The site on this peroxiredoxin posed a problem of mixed chemistry. A helical face of phenylalanine, valine, alanine and methionine lay among loops carrying lysines and acidic residues, so a binder had to cover nonpolar surface while accommodating the charges around it.

The target sequence was: MAKKLLIMLVNTDPRNGEELGAPFFQASVAAAMDYEVEVVCTATAGRLMKKGVAEKLVVKEGSPKTVYDFIKEAHEAGVKFLCCSPNLDLFDMTKEDLIPECSGIVGGAYVIEEVMEGDNTKVLSY

The starting design, a 66-residue helical minibinder, was: SLERMAEFFAEQMRENPPWFTEEFFEEFAENFFRNILDDDELELKAEATELFEEVFERELERRRSS

Computed backbone of the complex, before any changes:
Amino acid sequence: MAKKLLIMLVNTDPRNGEELGAPFFQASVAAAMDYEVEVVCTATAGRLMKKGVAEKLVVKEGSPKTVYDFIKEAHEAGVKFLCCSPNLDLFDMTKEDLIPECSGIVGGAYVIEEVMEGDNTKVLSY
Amino acid sequence: SLERMAEFFAEQMRENPPWFTEEFFEEFAENFFRNILDDDELELKAEATELFEEVFERELERRRSS
Repeated sequence: MAKKLLIMLVNTDPRNGEELGAPFFQASVAAAMDYEVEVVCTATAGRLMKKGVAEKLVVKEGSPKTVYDFIKEAHEAGVKFLCCSPNLDLFDMTKEDLIPECSGIVGGAYVIEEVMEGDNTKVLSY
Repeated sequence: SLERMAEFFAEQMRENPPWFTEEFFEEFAENFFRNILDDDELELKAEATELFEEVFERELERRRSS
């Protein structure tokens, strides 16, 4: 059974890209070490899963890479990005509006089950 | 694998130098290796930490020399 890292984007404002550097970097590093990695985008961070949003954002001004470039690289490394179901209504999204790197839509019950019942799940919150 | 991790880290330092400070590296190493790797993985923690330190110093020296 592989160890799992669950990263919760709860307090992260995606419009301030500097707040996204650490969680995405840690997600990619963990995936490179062959851990199972999921990033749950909740609250304002749910916007990251909508087409057209992350490609207009950068982690740091002057960086040649967009936030979407980081998402693609993490996804290629095995990271699963998940969108919180209330964010669909909050940001006027349908399933068709989600980027292809979004692996699914989850609710609060999923998150609680992972946190409370995951045998080898580590949780980081941003 | 640690090799994939080191390659990714080195690439990120080259591509995004403004936010790879010594403080970032110390904070990342503390959070990642203390909180993600279990205590019974002590050899992995030591090897990963040493590798991160080697990559960080190598890439930082390369920036100073260019």

All structures and outcomes here were computed rather than measured, with each replacement judged by how a predictive model rated the resulting interface. Each variant was built from, and compared with, the best design up to that point, called the reference.

The first variant carried W19F, in the loop after the binder's first helix. No partners could be assigned to W19, because the model could not place the starting design with confidence. The variant came out ahead in the prediction and became the reference. F19 lay against target G21, V59, K60 and F70, where two helices met a loop. A phenyl ring probably fitted this mostly nonpolar recess better than the larger indole.

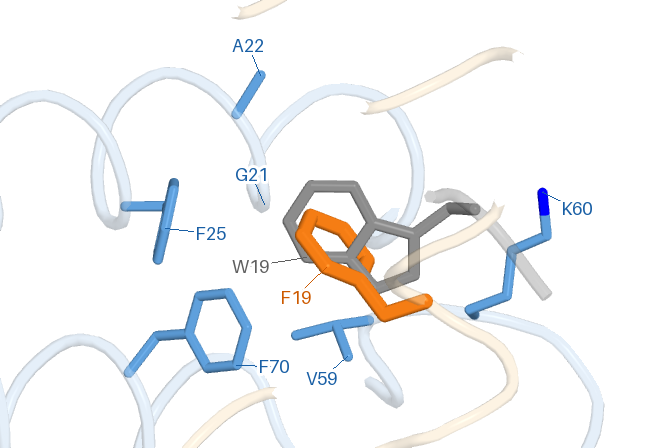
W19F is shown with the old side chain in gray, the new one in orange, and target G21, A22, F25, V59, K60 and F70 in blue. Each close-up shows one of several predicted models, with close polar atoms joined by dashes; a bond that most other predictions lack is treated as absent in the text.

Next came R4P and F32S. In the first helix, R4 had touched target A32 and formed a salt bridge with target D34; in the second, F32 had covered target Q26, V29, A30 and M33. This variant ranked far lower, and the model no longer found a reliable placement. Proline could have disturbed the helix while removing a charge pair, and serine gave up a broad nonpolar surface. Either might have been enough.

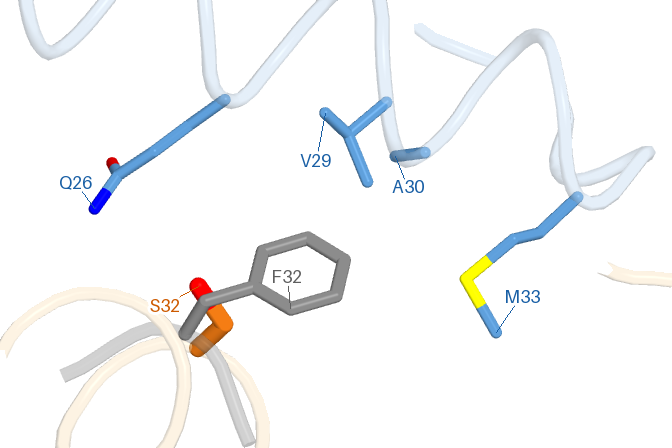
F32S is laid onto the reference pose beside target Q26, V29, A30 and M33.

E11R and N35A changed a first-helix glutamate with no steady partner and a second-helix asparagine that rested on target L124. The modelled interaction got stronger, and both replacements were kept. R11 formed a salt bridge with target E73, while A35 only grazed target K122 and L124. Nearby, binder F33 took over from F32 on target M33, and binder F24 and I36 left target A22 and L124, respectively. The new charge pair was a plausible benefit, though it could not be separated from the repacking.

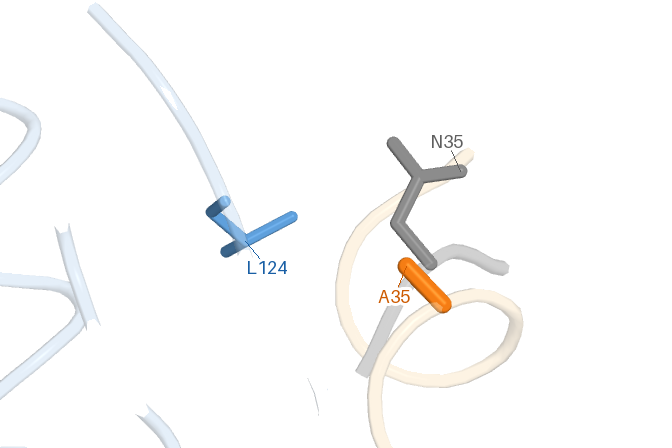
N35A is shown next to target L124.

Two loop positions changed with N16Q and D38Y. N16 had hydrogen-bonded to target S63 and leaned on target K65, and D38 had formed salt bridges with target K3 and K122. The variant fell far behind in the prediction. Q16 kept only the lysine contact, and binder P18 shifted from target G62 and S63 to K60, which binder F19 released. Y38 lay against target K3, N120 and K122 and hydrogen-bonded to the backbone of N120 and T121. These additions apparently could not offset the lost salt bridges, the displaced loop, or both.

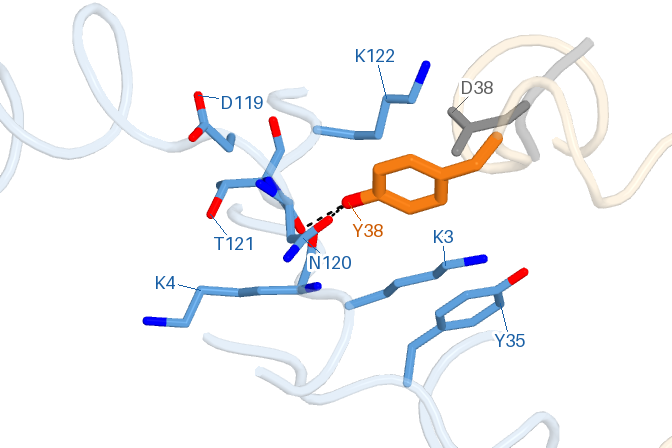
D38Y is shown among target K3, Y35, N120, T121 and K122.

P18W enlarged the loop proline that sat against target G62 and S63, while I36D put a charge in place of a second-helix contact with target L5. By the model, this variant was much less likely to bind, and its position on the target became uncertain. The loop may have needed proline's rigidity, and a carboxylate beside a leucine would have been costly to strip of water.

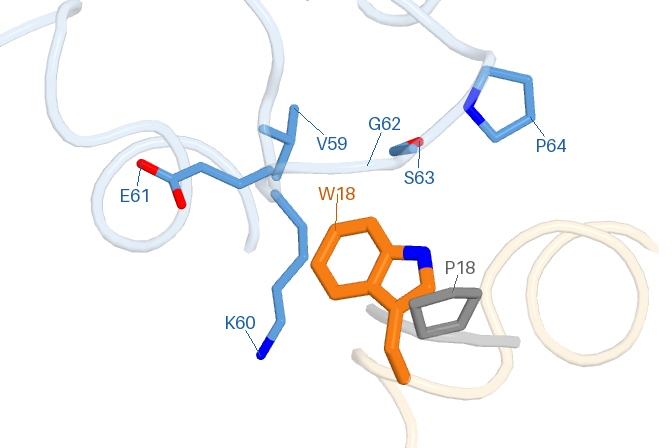
P18W is shown beside the target loop from V59 to P64.

F19N and F24K exchanged two rings for polar side chains. F19 had occupied the recess formed by target G21, V59, K60 and F70, and F24, in the second helix, had met target F25. The pair underperformed badly in silico, leaving no dependable arrangement to inspect. Neither an amide nor a charged amine was likely to replace the nonpolar burial those rings provided.

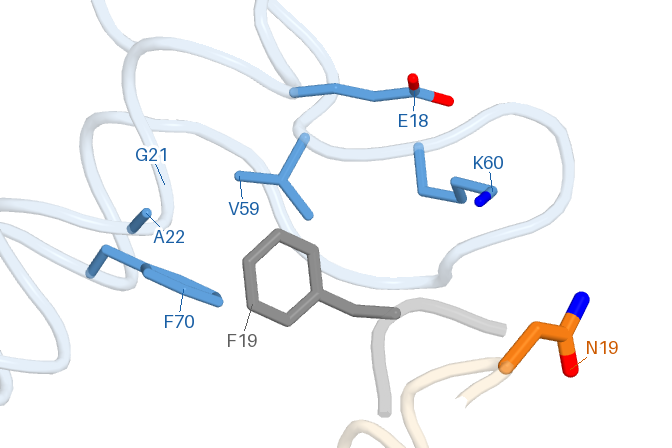
F19N is superimposed on the reference pose near target G21, V59, K60 and F70.

N16W and P18Y brought aromatic rings into the loop, where N16 had engaged target S63 and K65, and P18 target G62 and S63. The variant ranked lower. W16 reached target K65, D69 and F70 and hydrogen-bonded to E73, while Y18 took target K60 from binder F19. Both replaced positions had lost target S63, which suggested that a close fit between the loops mattered more than added surface.

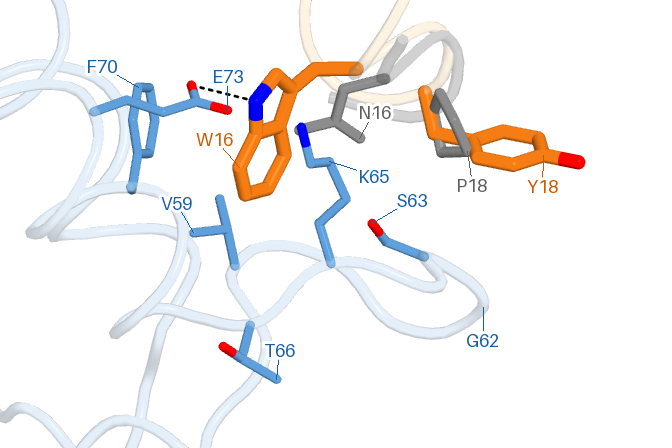
N16W and P18Y are shown with target G62, S63, K65, F70 and E73.

F19I, made alone, put a branched aliphatic group where the ring had met target G21, V59, K60 and F70. The modelled interaction weakened. I19 retained target V59 and F70 and picked up S63, but missed G21 and K60. Binder P18 lost target S63, while binder F24 regained target A22. Isoleucine was still hydrophobic, so the likely shortcoming was its shape and reach.

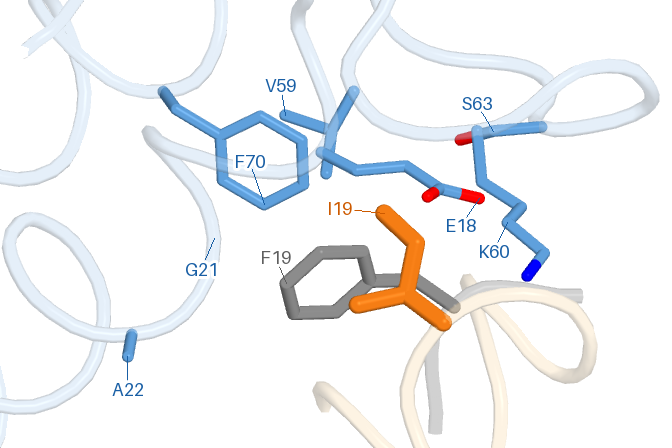
F19I is shown among target G21, V59, K60, S63 and F70.

F28L was combined with F52Q. From the second helix, F28 had spanned target F25, Q26 and V29, and from the third, F52 had also touched target F25. This combination came out behind in the prediction. L28 no longer reached target V29, and Q52 had no lasting partner. Thinner coverage of the target helix probably accounted for the result, despite new contacts from binder F19 to target E18 and binder F24 to target A22.

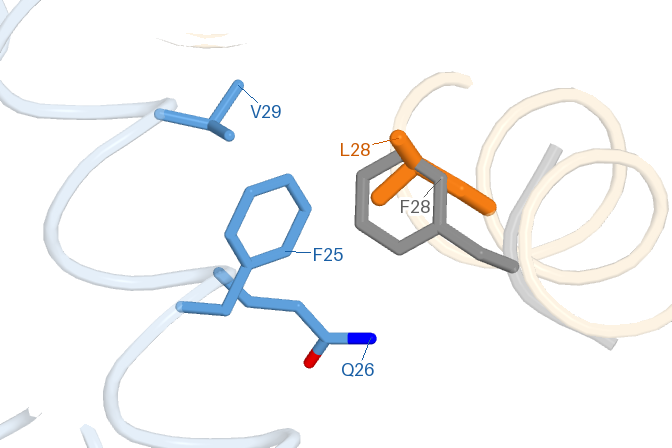
F28L is shown against target F25, Q26 and V29.

E7D and E53R altered glutamates in the first and third helices, neither in regular contact with the target. The ranking was essentially unchanged, and the reference was retained. The new side chains also stayed clear of the target, as expected of positions facing solvent. A backbone hydrogen bond appeared from binder I36 to target Y35, without evident benefit.

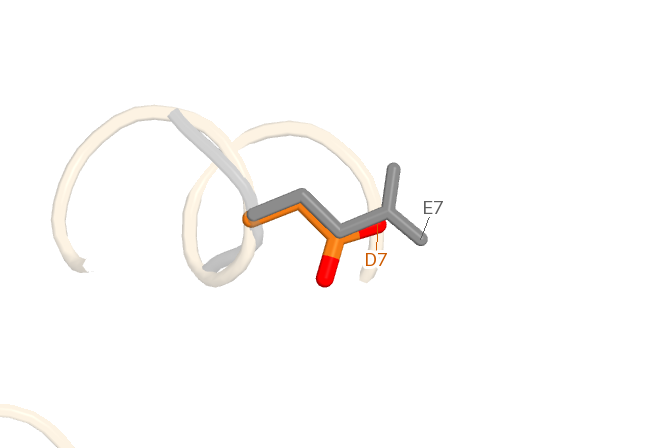
E7D is shown with no target residue near enough to draw.

A35Y and E41Y placed tyrosines where the alanine had skimmed target K122 and L124 and the loop glutamate had paired with target K3. The variant was less likely to bind, by the model. Y35 rested on target L124 and hydrogen-bonded to the backbone of target V123, while Y41 touched target K3. On target M33, binder F32 and L44 replaced F33. Losing the salt bridge or crowding the second helix may have outweighed the added contacts.

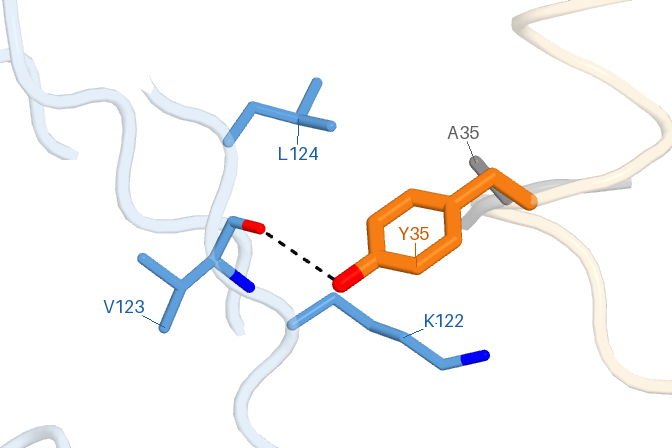
A35Y is shown alongside target K122, V123 and L124.

S1K came with F19L. The backbone of S1 had hydrogen-bonded to target A32 and D34, and F19 had contacted target G21, V59, K60 and F70. The variant underperformed in silico. K1 lay against target M33 without those hydrogen bonds, and L19 held only target G21 and V59, while binder N16 and P18 changed partners. Like isoleucine, leucine seemed unable to span the recess, although the terminal replacement could also have contributed.

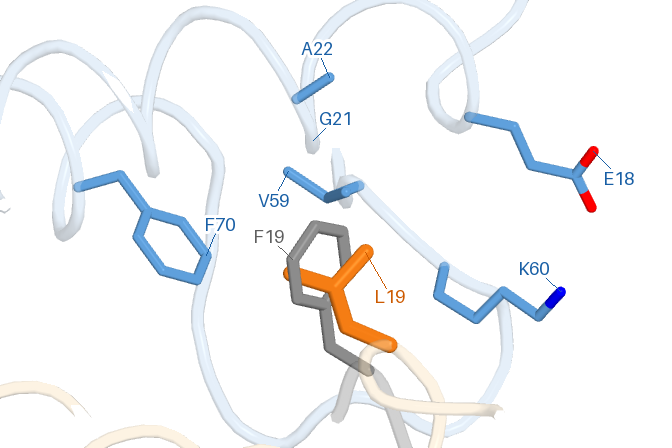
F19L is shown near target G21, V59, K60 and F70.

The single replacement F20L changed the neighbouring loop ring, which had rested on target F25. It ranked lower than the reference. L20 still touched that residue, but binder F19 moved onto it too, leaving target K60 and F70, and binder P18 lost target G62. F20 therefore appeared to help hold the rest of its loop in position.

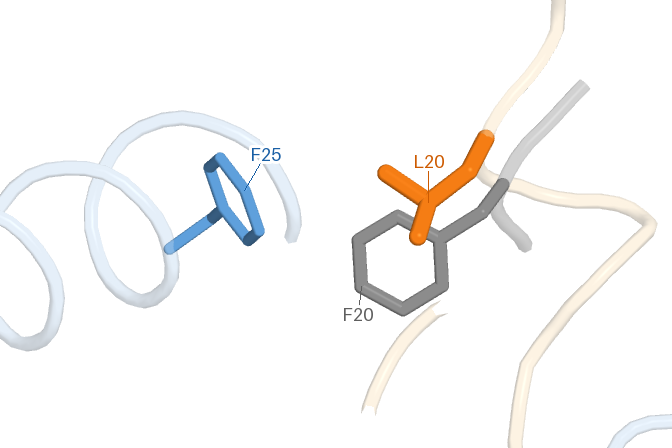
F20L is shown beside target F25.

R4Y and F28N replaced the arginine that met target A32 and D34 and the ring that lay across target F25, Q26 and V29. The modelled interaction became far weaker, and no trustworthy placement emerged. Tyrosine could not preserve the salt bridge, and asparagine presumably suited the nonpolar helix face even less than leucine had, but their shares of the loss were unresolved.

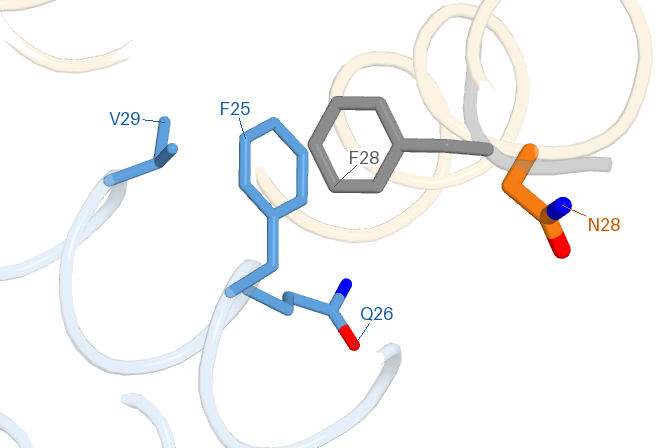
F28N is shown with target F25, Q26 and V29.

F9Y added a hydroxyl to a first-helix ring touching target F25, and L37F enlarged a loop residue touching target Y35. Together they outperformed the reference in silico and were carried forward. Y9 kept its partner, while F37 settled on target M33. Binder F20 gained target F70, and binder I36 traded its contact with target L5 for a backbone hydrogen bond to target Y35. Aromatic rings often pack well against methionine, which offered one explanation, though neither replacement was tested alone.

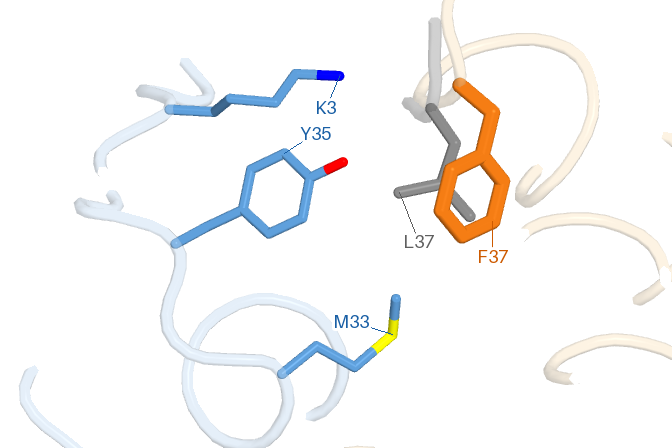
L37F is shown near target K3, M33 and Y35.

F8L and F20Y followed. F8, in the first helix, had covered target F25, S28 and V29, and F20 now bridged target F25 and F70. The prediction put this variant far behind. L8 lost target F25, whereas Y20 kept both partners. Binder L2 and F33 also came off target M33, and binder F19 off target K60, although binder F52 gained target V29. A gap left by leucine or a poorly accommodated hydroxyl might have loosened the wider interface.

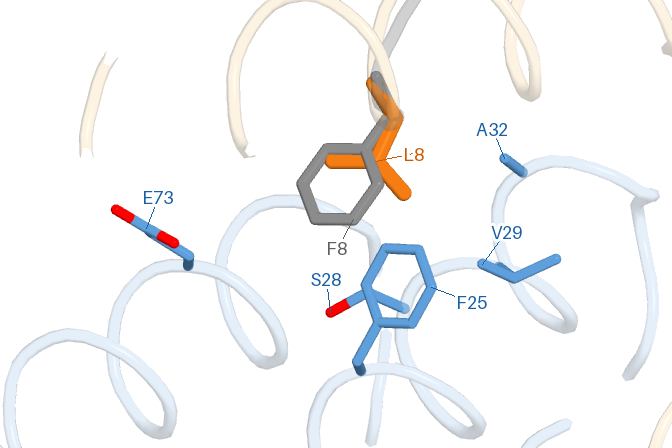
F8L is shown facing target F25, S28 and V29.

In the next variant, E15Y accompanied F32Q. E15, late in the first helix, had paired with target K65 while lying near the like charge of target E73; F32 had touched target Q26, V29 and L124. The variant ranked far lower and could not be positioned with confidence. Any relief of repulsion was apparently outweighed. As with F32S, a polar residue had displaced the ring, although the lost salt bridge was another possible cause.

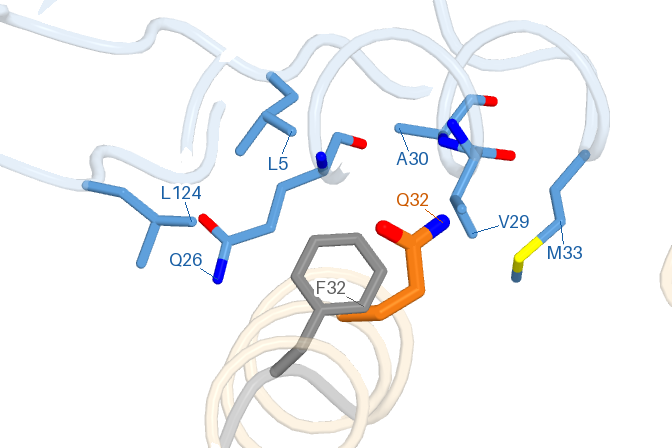
F32Q is overlaid on the reference pose among target Q26, V29, A30, M33 and L124.

N16D and L44R introduced charges at the loop residue contacting target S63 and K65 and at a third-helix leucine touching target M1. The model rated this variant more likely to bind, and it became the reference. D16 preserved the asparagine's contacts, and R44 only brushed target Y35. Hydrogen bonds formed from binder Q12 to target K65 and from the binder P18 backbone to target K60, while that from binder I36 to target Y35 disappeared. Binder F32 also reached target A30. Unlike glutamine or tryptophan, aspartate kept the original size and added negative charge beside a lysine. That plausibly helped, though a contribution from L44R could not be excluded.

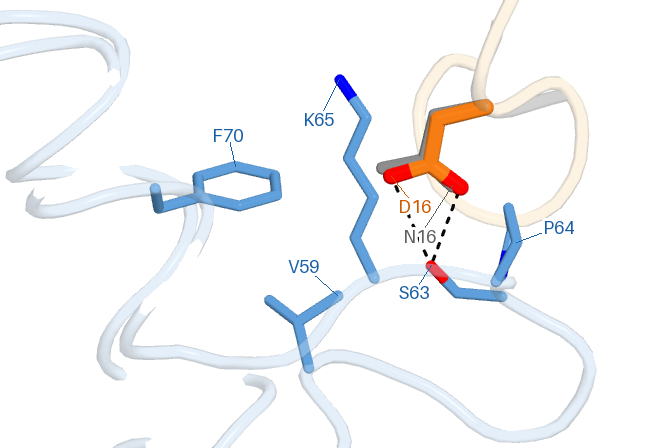
N16D is shown with target V59, S63, P64, K65 and F70.

S1N and R4E changed the binder's amino terminus, where the S1 backbone had hydrogen-bonded to target A32 and D34, and R4 had paired with that same aspartate. The modelled interaction weakened sharply. N1 preserved the backbone bonds, but E4 placed a negative charge close to target D34. New contacts from binder I36 to target M33 and Y35 did not compensate. Charge reversal was the likelier cause, although it was not isolated.

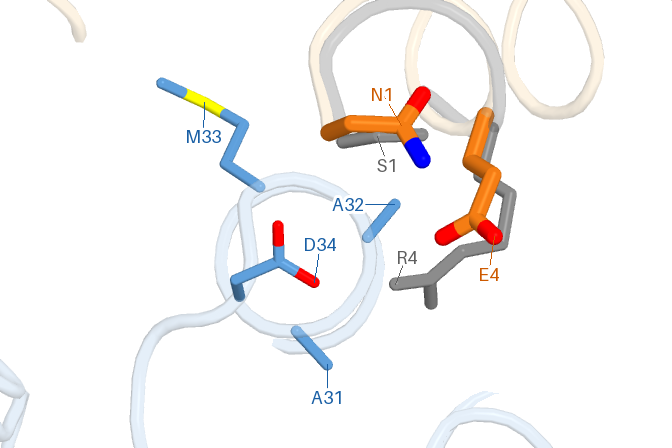
S1N and R4E are shown beside target A31, A32, M33 and D34.

The best design overall was the reference established by N16D and L44R, which also carried W19F, E11R, N35A, F9Y and L37F. It ranked far higher than the start and had a confidently predicted interface.

Its sequence was: SLERMAEFYARQMREDPPFFTEEFFEEFAENFFRAIFDDDELERKAEATELFEEVFERELERRRSS

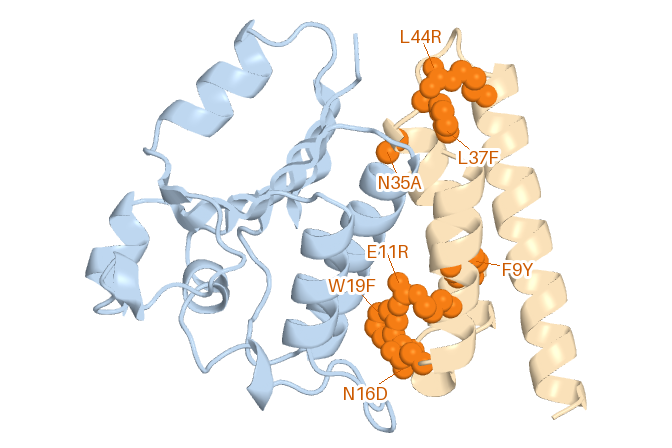
The whole final complex is shown with the target in pale blue, the binder in pale orange, and side chains that differ from the start as orange spheres.

Taken together, the predictions favored aromatic coverage of the target's nonpolar helix. Binder F8, Y9, F20, F24, F28 and F52 surrounded target F25, binder M5, F28 and F32 covered target V29, and binder L2, F33 and F37 met target M33. The clearest evidence came from single replacements in the binder loop: phenylalanine ranked above tryptophan and isoleucine at position 19, in the recess by target V59 and F70, and above leucine at position 20.

Around that core, the predictions favored compact loop residues and complementary charges, although this evidence came from paired replacements. Binder D16 and P18 fitted the target loop from K60 to K65, binder R4 paired with target D34, binder E15 with target K65, and binder D38 and E41 with the basic patch of target K3 and K122. The salt bridge from binder R11 did not persist in the final interface. The changes to avoid, by the model, were smaller or strongly polar side chains in place of the core rings, bulk at binder positions 16 and 18, and the removal or reversal of peripheral charge pairs, even when the replacement made new contacts.